# Reading a minibinder's interface, substitution by substitution

The target is a bacterial HTH cro/C1-type domain-containing protein, or possibly one domain of it: MSKPEQDKLRKQFTRKLAIHLRSVREEKGLTQEDLAFKAGINTAYYSHLERGVYSPTMFVIWKIAEALKIDLENFMKGFDY

The starting design is a 69-residue minibinder: MTEEERKKFAEQALRFLKSMLRKNGLPELAEKLERRAKEKGEKREEFREEEAEEFFAEGMELFIAKLLQ

Modelled complex:
Amino acid sequence: MSKPEQDKLRKQFTRKLAIHLRSVREEKGLTQEDLAFKAGINTAYYSHLERGVYSPTMFVIWKIAEALKIDLENFMKGFDY
Amino acid sequence: MTEEERKKFAEQALRFLKSMLRKNGLPELAEKLERRAKEKGEKREEFREEEAEEFFAEGMELFIAKLLQ
Repeated sequence: MSKPEQDKLRKQFTRKLAIHLRSVREEKGLTQEDLAFKAGINTAYYSHLERGVYSPTMFVIWKIAEALKIDLENFMKGFDY
Repeated sequence: MTEEERKKFAEQALRFLKSMLRKNGLPELAEKLERRAKEKGEKREEFREEEAEEFFAEGMELFIAKLLQ
């Protein structure tokens, strides 16, 4: 598998994850600032996650899920991967 | 980050990665990840944040490779 093809798939995954993050946050009625604060992450960084600019680490995803009081597996259950 | 939080993160990350790999037709890789985690426990090493990140990165690379087949 070529490096450009791998990069394309990573970008697709990152975008799908960004859409999923936004969907779950909005379902809970939280602003980006509220969720970032609860998760202990920088608000600007969180904003970039929802825009698909950064690919978060597993640890960051877990902190967001914990802030929403959802375990990681259930948080990712609605995510189509 | 407390020791309890680290254990919780590592446990949830491993469970998710195994589920992802099994769902996408890679059960042998899910078993490999489980064996690696078990080996660390047998050496009385806790599954750590850095190791969970390594497992996640490895799982993501394998998942991406599967999608390109």

The binder meets the target with two helices. Helix 1 lies against the target's Met58, Phe59, Trp62 and Leu72, with salt bridges to Glu66, Asp71 and Glu73. Helix 3 runs from the target's Met58 past Phe13 and Tyr81 to Leu9 and Arg10.

All structures and binding outcomes here come from computer prediction, and none has been measured. Each step makes substitutions in the parent sequence, meaning the best design so far, and is compared with it.

## Along helix 1

Would Q12K bind the target more weakly than the parent sequence, or more strongly? Far more weakly, the prediction says. The binder's Gln12 hydrogen-bonds to the target's Trp62 and the backbone of Leu72, and rests against Asp71. With lysine, no reliable binding arrangement emerges, so there are no new contacts to read. A glutamine amide can both donate and accept hydrogen bonds, and a longer, charged side chain that only donates probably cannot stand in for it. Gln12 stays.

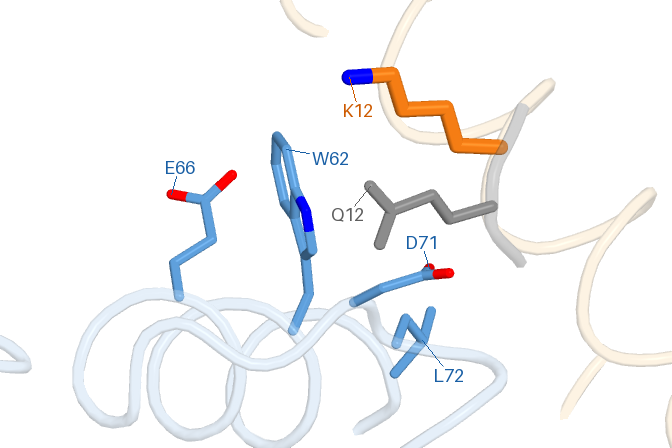
Q12K beside the target's Trp62, Glu66, Asp71 and Leu72, with the old side chain in gray, the new one in orange and target residues in blue. These views use one predicted model apiece and draw its polar contacts as dashes; some don't hold up in repeat predictions, and the text doesn't count them.

True or false: F16A with G41A would outperform the parent sequence. True, it is predicted to bind better. The binder's Phe16 lies against the target's Met58, Leu72, Met76 and Tyr81, while the much smaller alanine touches Leu72 and Glu73. Nearby, the binder's Ser19 now reaches Glu73, and its Met20 reaches Phe13 and Met76. Removing the ring may let helix 1 settle more comfortably. However, position 41 in helix 2 could also contribute without touching the target, since alanine favors a helix more than glycine does. Both substitutions are carried forward.

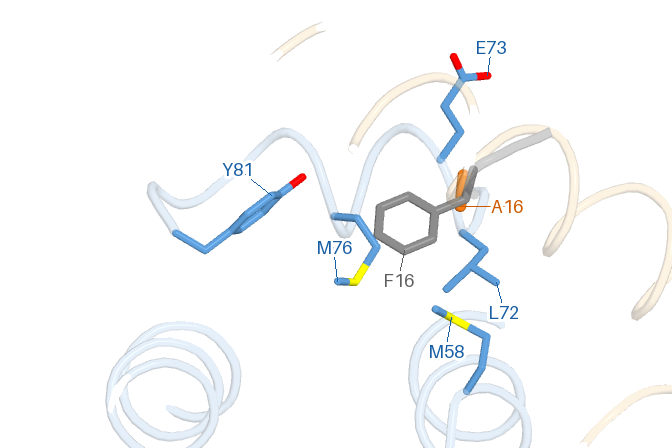
F16A with the target's Met58, Leu72, Glu73, Met76 and Tyr81.

Does L17M do anything to binding? Yes, it is predicted to weaken it. The binder's Leu17 sits against the target's Met58, which the new methionine only grazes. Both side chains are hydrophobic, but branched leucine seems to fill this spot better than a slender, flexible chain. Leu17 is kept.

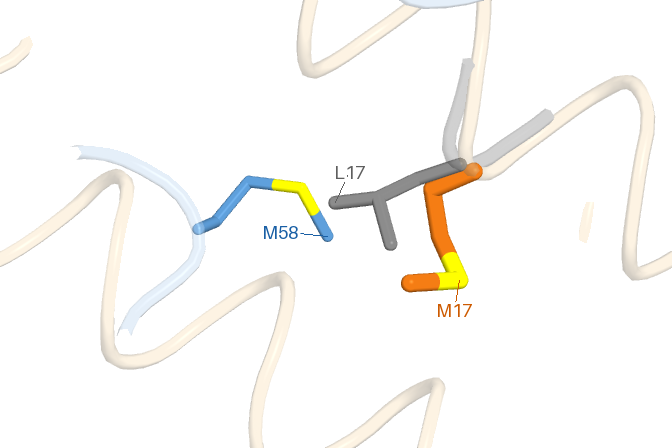
L17M next to the target's Met58.

## Around the target's Tyr81 and Phe59

Assume M60R is introduced: is binding predicted to drop? No, it is predicted to rise sharply. In helix 3, the binder's Met60 touches the target's Phe13, and arginine keeps that contact while adding Tyr81. Its long stem and flat, charged tip are well suited to aromatic rings, which may explain the gain. Helix 1 also engages more of this region: the binder's Asn24 meets Tyr81, Met20 trades Phe13 for Phe79, and Lys23 hydrogen-bonds to the backbone of Lys77. Arg60 joins the parent sequence.

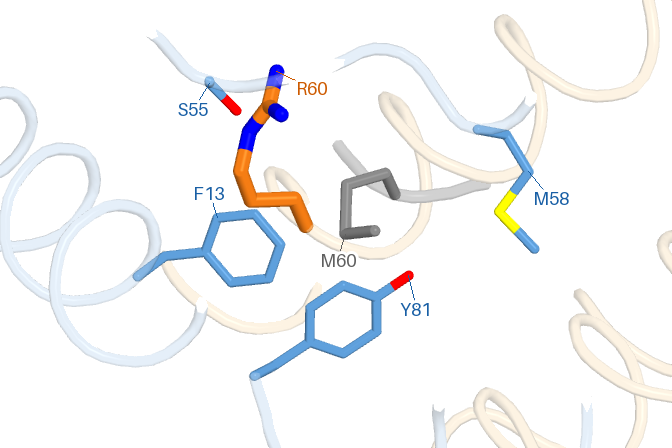
M60R among the target's Phe13, Ser55, Met58 and Tyr81.

Is the variant with F9Y and G59M a weaker or stronger partner? Weaker, going by the prediction. In helix 1, Tyr9 keeps phenylalanine's contacts with the target's Met58, Phe59 and Trp62, and adds a hydrogen bond to the Phe59 backbone. In helix 3, Met59 presses against the target's Tyr81, which glycine only skims. Yet the binder's Met20 loses Phe79 and Tyr81, and its Phe56 loses Met76. The added bulk may be displacing useful neighbors, though either substitution could be responsible. Neither is kept.

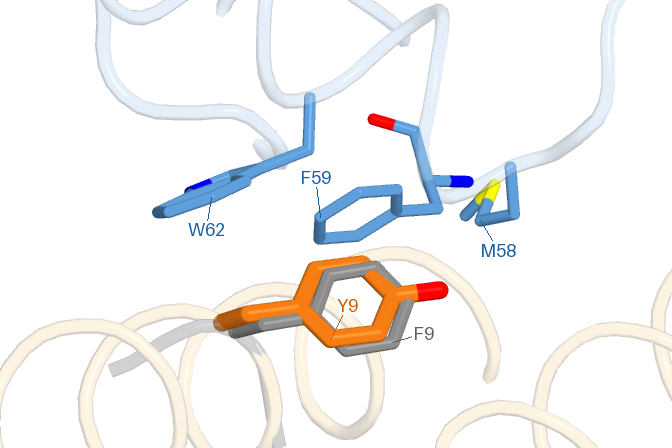
F9Y with the target's Met58, Phe59 and Trp62.

## Helix 3 and the target's N-terminal helix

Better, worse or a tie: where does K66F land? Much worse, as modelled. Neither lysine nor phenylalanine at this helix 3 position makes steady contact with the target, so direct contacts do not explain the result. Elsewhere, the binder's Met20, Lys23 and Asn24 lose the contacts that arrived with Arg60, suggesting an indirect effect on how the helices sit. Lys66 remains.

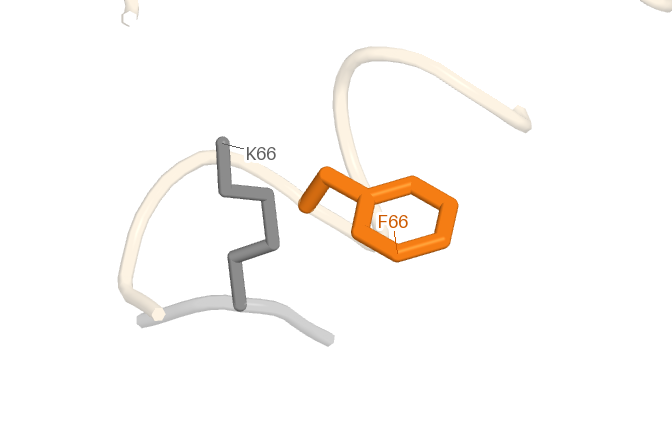
K66F, with the old binder laid onto the new pose and no target residue near enough to draw.

Would E61Q with L67F bind more weakly or more strongly? Much more weakly, according to the prediction. The binder's Glu61 forms a salt bridge with the target's Arg10, and neutral glutamine hardly reaches it. Leu67 touches the target's Leu9, whereas the bulkier phenylalanine finds no steady partner. A charge pair and a hydrophobic contact disappear together, so their costs cannot be separated. Both substitutions are dropped.

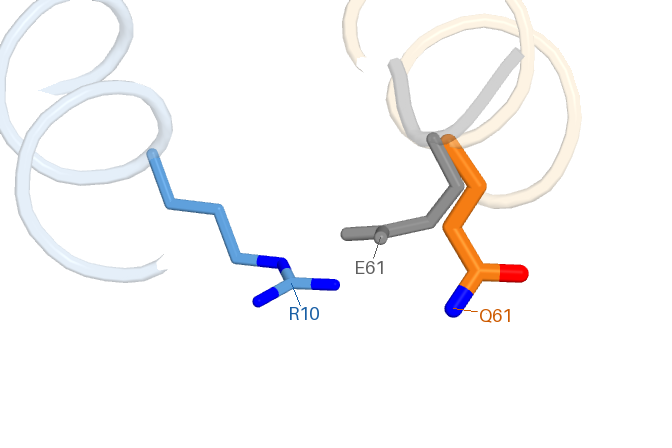
E61Q near the target's Arg10.

True or false: E61Y with L68W would beat the parent sequence. False, it is predicted to fall far short. Tyrosine gives up the salt bridge to the target's Arg10 and gains no steady contact. The binder's Leu68 nestles among the target's Met1, Glu5, Gln6 and Leu9, but tryptophan leaves that patch and merely brushes Met58 as the whole binder shifts. The lost charge, the oversized ring or both may unseat helix 3. The parent sequence stands.

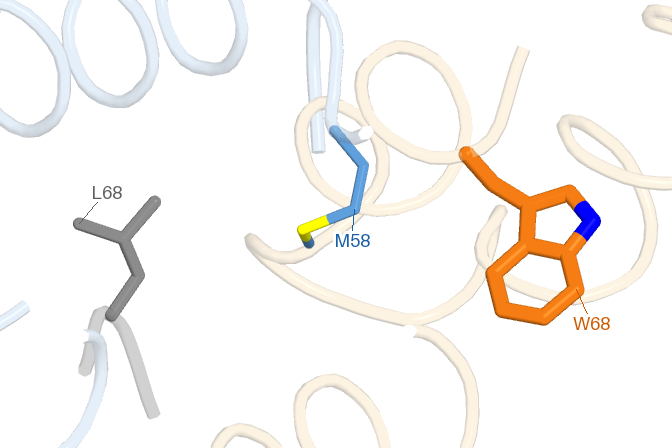
L68W and the target's Met58, with the old binder laid onto the new pose.

## Across both binding helices

Does combining A16I and E61G affect binding? Yes, the modelled binding weakens. Isoleucine keeps alanine's contacts with the target's Leu72 and Glu73 and adds Met58, Met76 and Tyr81. Glycine removes the salt bridge to Arg10 and may loosen helix 3. The binder shifts, and its Lys8 swaps a salt bridge with the target's Glu66 for one with Asp71. Either substitution could be the cause, but extra contact at position 16 is evidently no guarantee of a gain. Neither is retained.

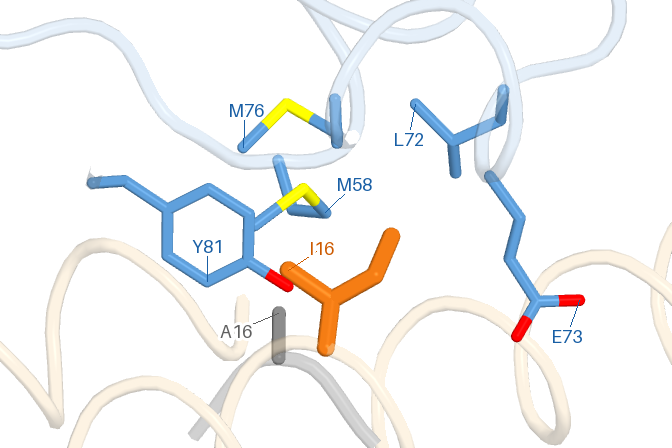
A16I with the target's Met58, Leu72, Glu73, Met76 and Tyr81, the old binder laid onto the new pose.

Suppose L17R and R60K go in together: is binding predicted to drop? Yes, steeply. Arg17 still touches the target's Met58, though it brings a charge to a hydrophobic contact. Lys60 preserves the positive charge of arginine but holds neither Phe13 nor Tyr81 of the target. That suggests arginine's shape matters beyond its charge, although position 17 may account for some or all of the loss. Leu17 and Arg60 stay.

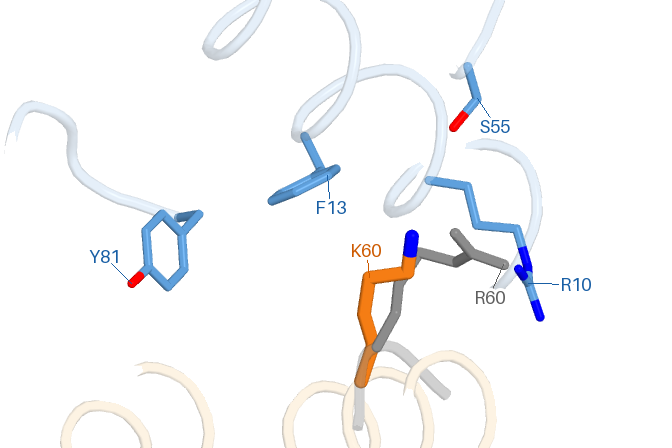
R60K with the target's Arg10, Phe13, Ser55 and Tyr81.

Does I64L make a weaker or a stronger partner? A weaker one, it appears from the prediction. The binder's Ile64, in helix 3, touches the target's Gln6, Leu9 and Arg10. Leucine misses Gln6, and the binder's Leu67 also loses Leu9. The two side chains are the same size, so the position of the branch probably decides the fit. Ile64 is retained.

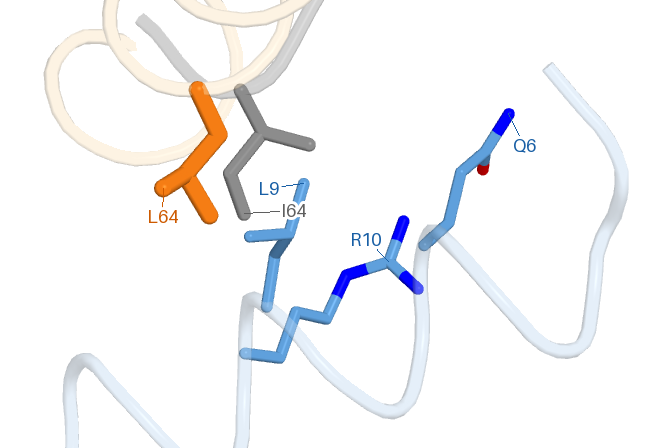
I64L against the target's Gln6, Leu9 and Arg10.

## Helix 3 and the loop before it

Should R48S be tagged better, worse or a tie? Better, in the computed comparison. Position 48 lies in the loop leading into helix 3, and neither residue makes steady contact with the target. Elsewhere, the binder's Ala52 takes over from Glu53 against the target's Met58, and Gln12 regains Asp71, while contacts with Phe79 and Lys77 are lost. These trades do not clearly explain the gain. Serine often stabilizes the start of a helix, which is one possible reason. Ser48 is carried forward.

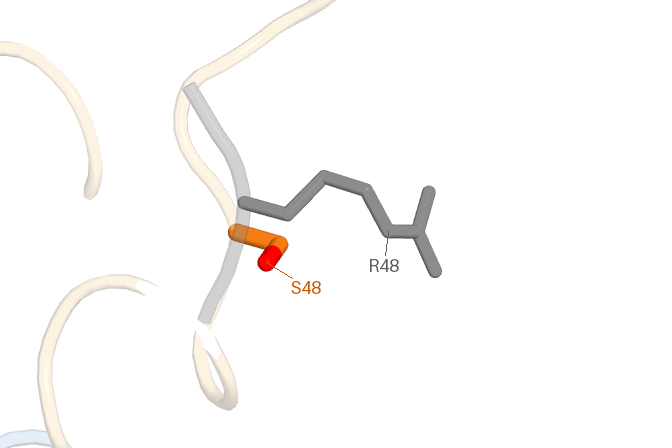
R48S, with no target residue close enough to be drawn.

Would F63L bind more weakly or more strongly? Probably neither, as the two are predicted to be roughly equal. Both side chains at this helix 3 position rest against the target's Tyr81. A hydrophobic surface seems sufficient here, with no need for a ring. The parent sequence keeps Phe63.

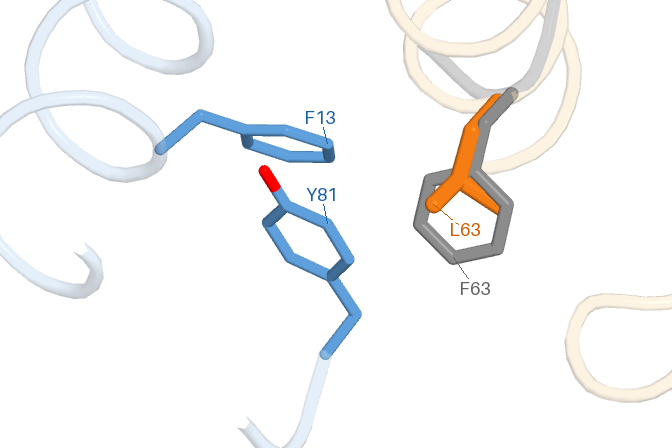
F63L beside the target's Phe13 and Tyr81.

True or false: E49K with L68M would improve on the parent sequence. False, it is expected to bind less well. Lys49 touches the target's Phe59 just as glutamate does, but puts a positive charge at the start of helix 3, where a negative one is generally more stabilizing. Met68 keeps the target's Met1 and Leu9 but lets go of Glu5 and Gln6, and the binder's Ile64 loses Gln6 too. Either end of the helix could be the source of the decline. Both substitutions are discarded.

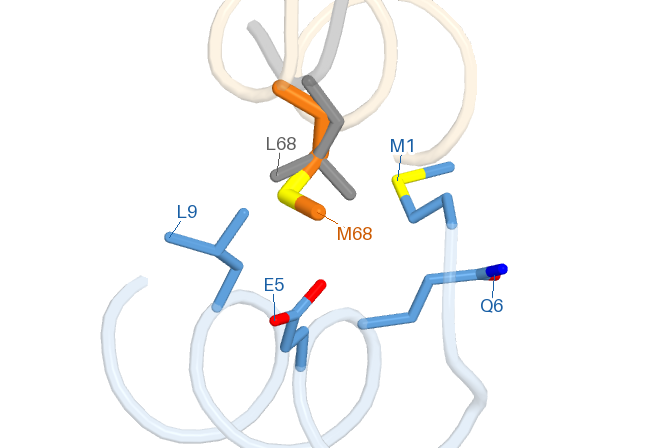
L68M with the target's Met1, Glu5, Gln6 and Leu9.

## Helix 2 and the helix 1 face

Do E42G and E49Q together change binding at all? Yes, they weaken it greatly in the prediction. Position 42 in helix 2 has no steady target contact before or after, and Gln49 still touches the target's Phe59, so local contacts explain little. Farther away, the binder's Gln12 loses Asp71 and its hydrogen bond to the Leu72 backbone, and Ala52 leaves Met58. A flexible glycine or the loss of negative charges may disturb the fold supporting those contacts. Both glutamates stay.

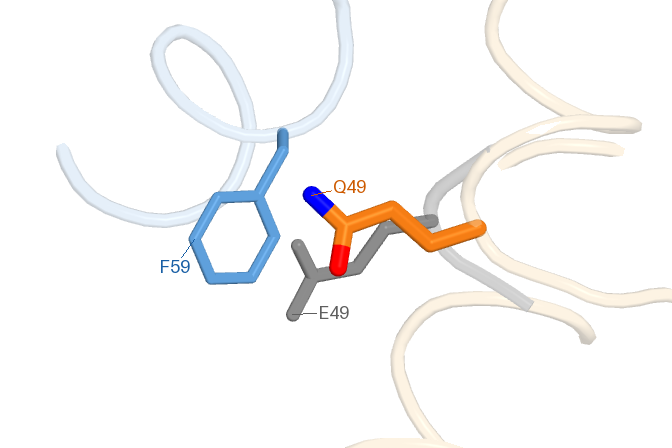
E49Q next to the target's Phe59.

If M20F is introduced, is binding predicted to drop? No, it is predicted to stay about level. The binder's Met20, in helix 1, touches the target's Met76 and Tyr81. Phenylalanine keeps Met76 and exchanges Tyr81 for Phe13 and Phe79. This broad hydrophobic patch seems to accept either shape, and Met20 remains.

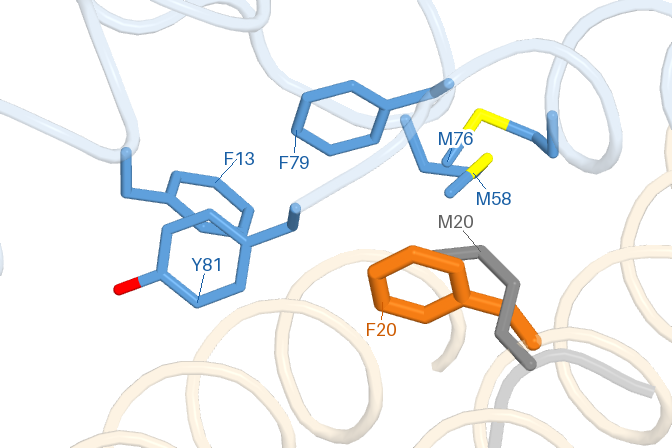
M20F among the target's Phe13, Met58, Met76, Phe79 and Tyr81.

## What the target wants from a binder

The best design carries F16A, G41A, R48S and M60R. It is predicted to bind far better than the start, with a confidently modelled interface.

Its sequence is: MTEEERKKFAEQALRALKSMLRKNGLPELAEKLERRAKEKAEKREEFSEEEAEEFFAEGRELFIAKLLQ

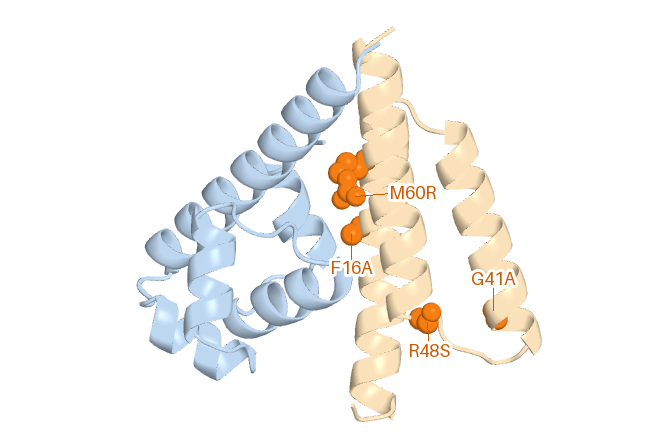
The final complex, with the target in pale blue, the binder in pale orange and side chains that differ from the start as orange spheres.

On binder helix 1, the predictions favor glutamine at 12 for hydrogen bonds to the target's Trp62 and Leu72, and leucine at 17 against Met58. Alanine looks preferable at 16, although that position never changes alone. The binder's Phe9 covers the target's Met58, Phe59 and Trp62, while Lys8, Arg15 and Lys23 form salt bridges whose importance is untested.

On helix 3, they favor arginine at 60 against the target's Phe13 and Tyr81, and isoleucine at 64 against Gln6, Leu9 and Arg10. Glutamate at 49 and 61 and leucine at 67 and 68 also look worth keeping, though the evidence comes from paired substitutions. The binder's Phe56, never varied, sits centrally against the target's Phe13, Met58, Ile61 and Met76. Position 20 accepts methionine or phenylalanine, and 63 accepts phenylalanine or leucine. Away from the contact surface, serine is favored at 48 and lysine at 66.

The predictions argue against lysine at 12, phenylalanine at 66 and even the modest swaps L17M and I64L. Less directly, they discourage giving up the salt bridge to the target's Arg10 or placing large rings at binder positions 67 and 68.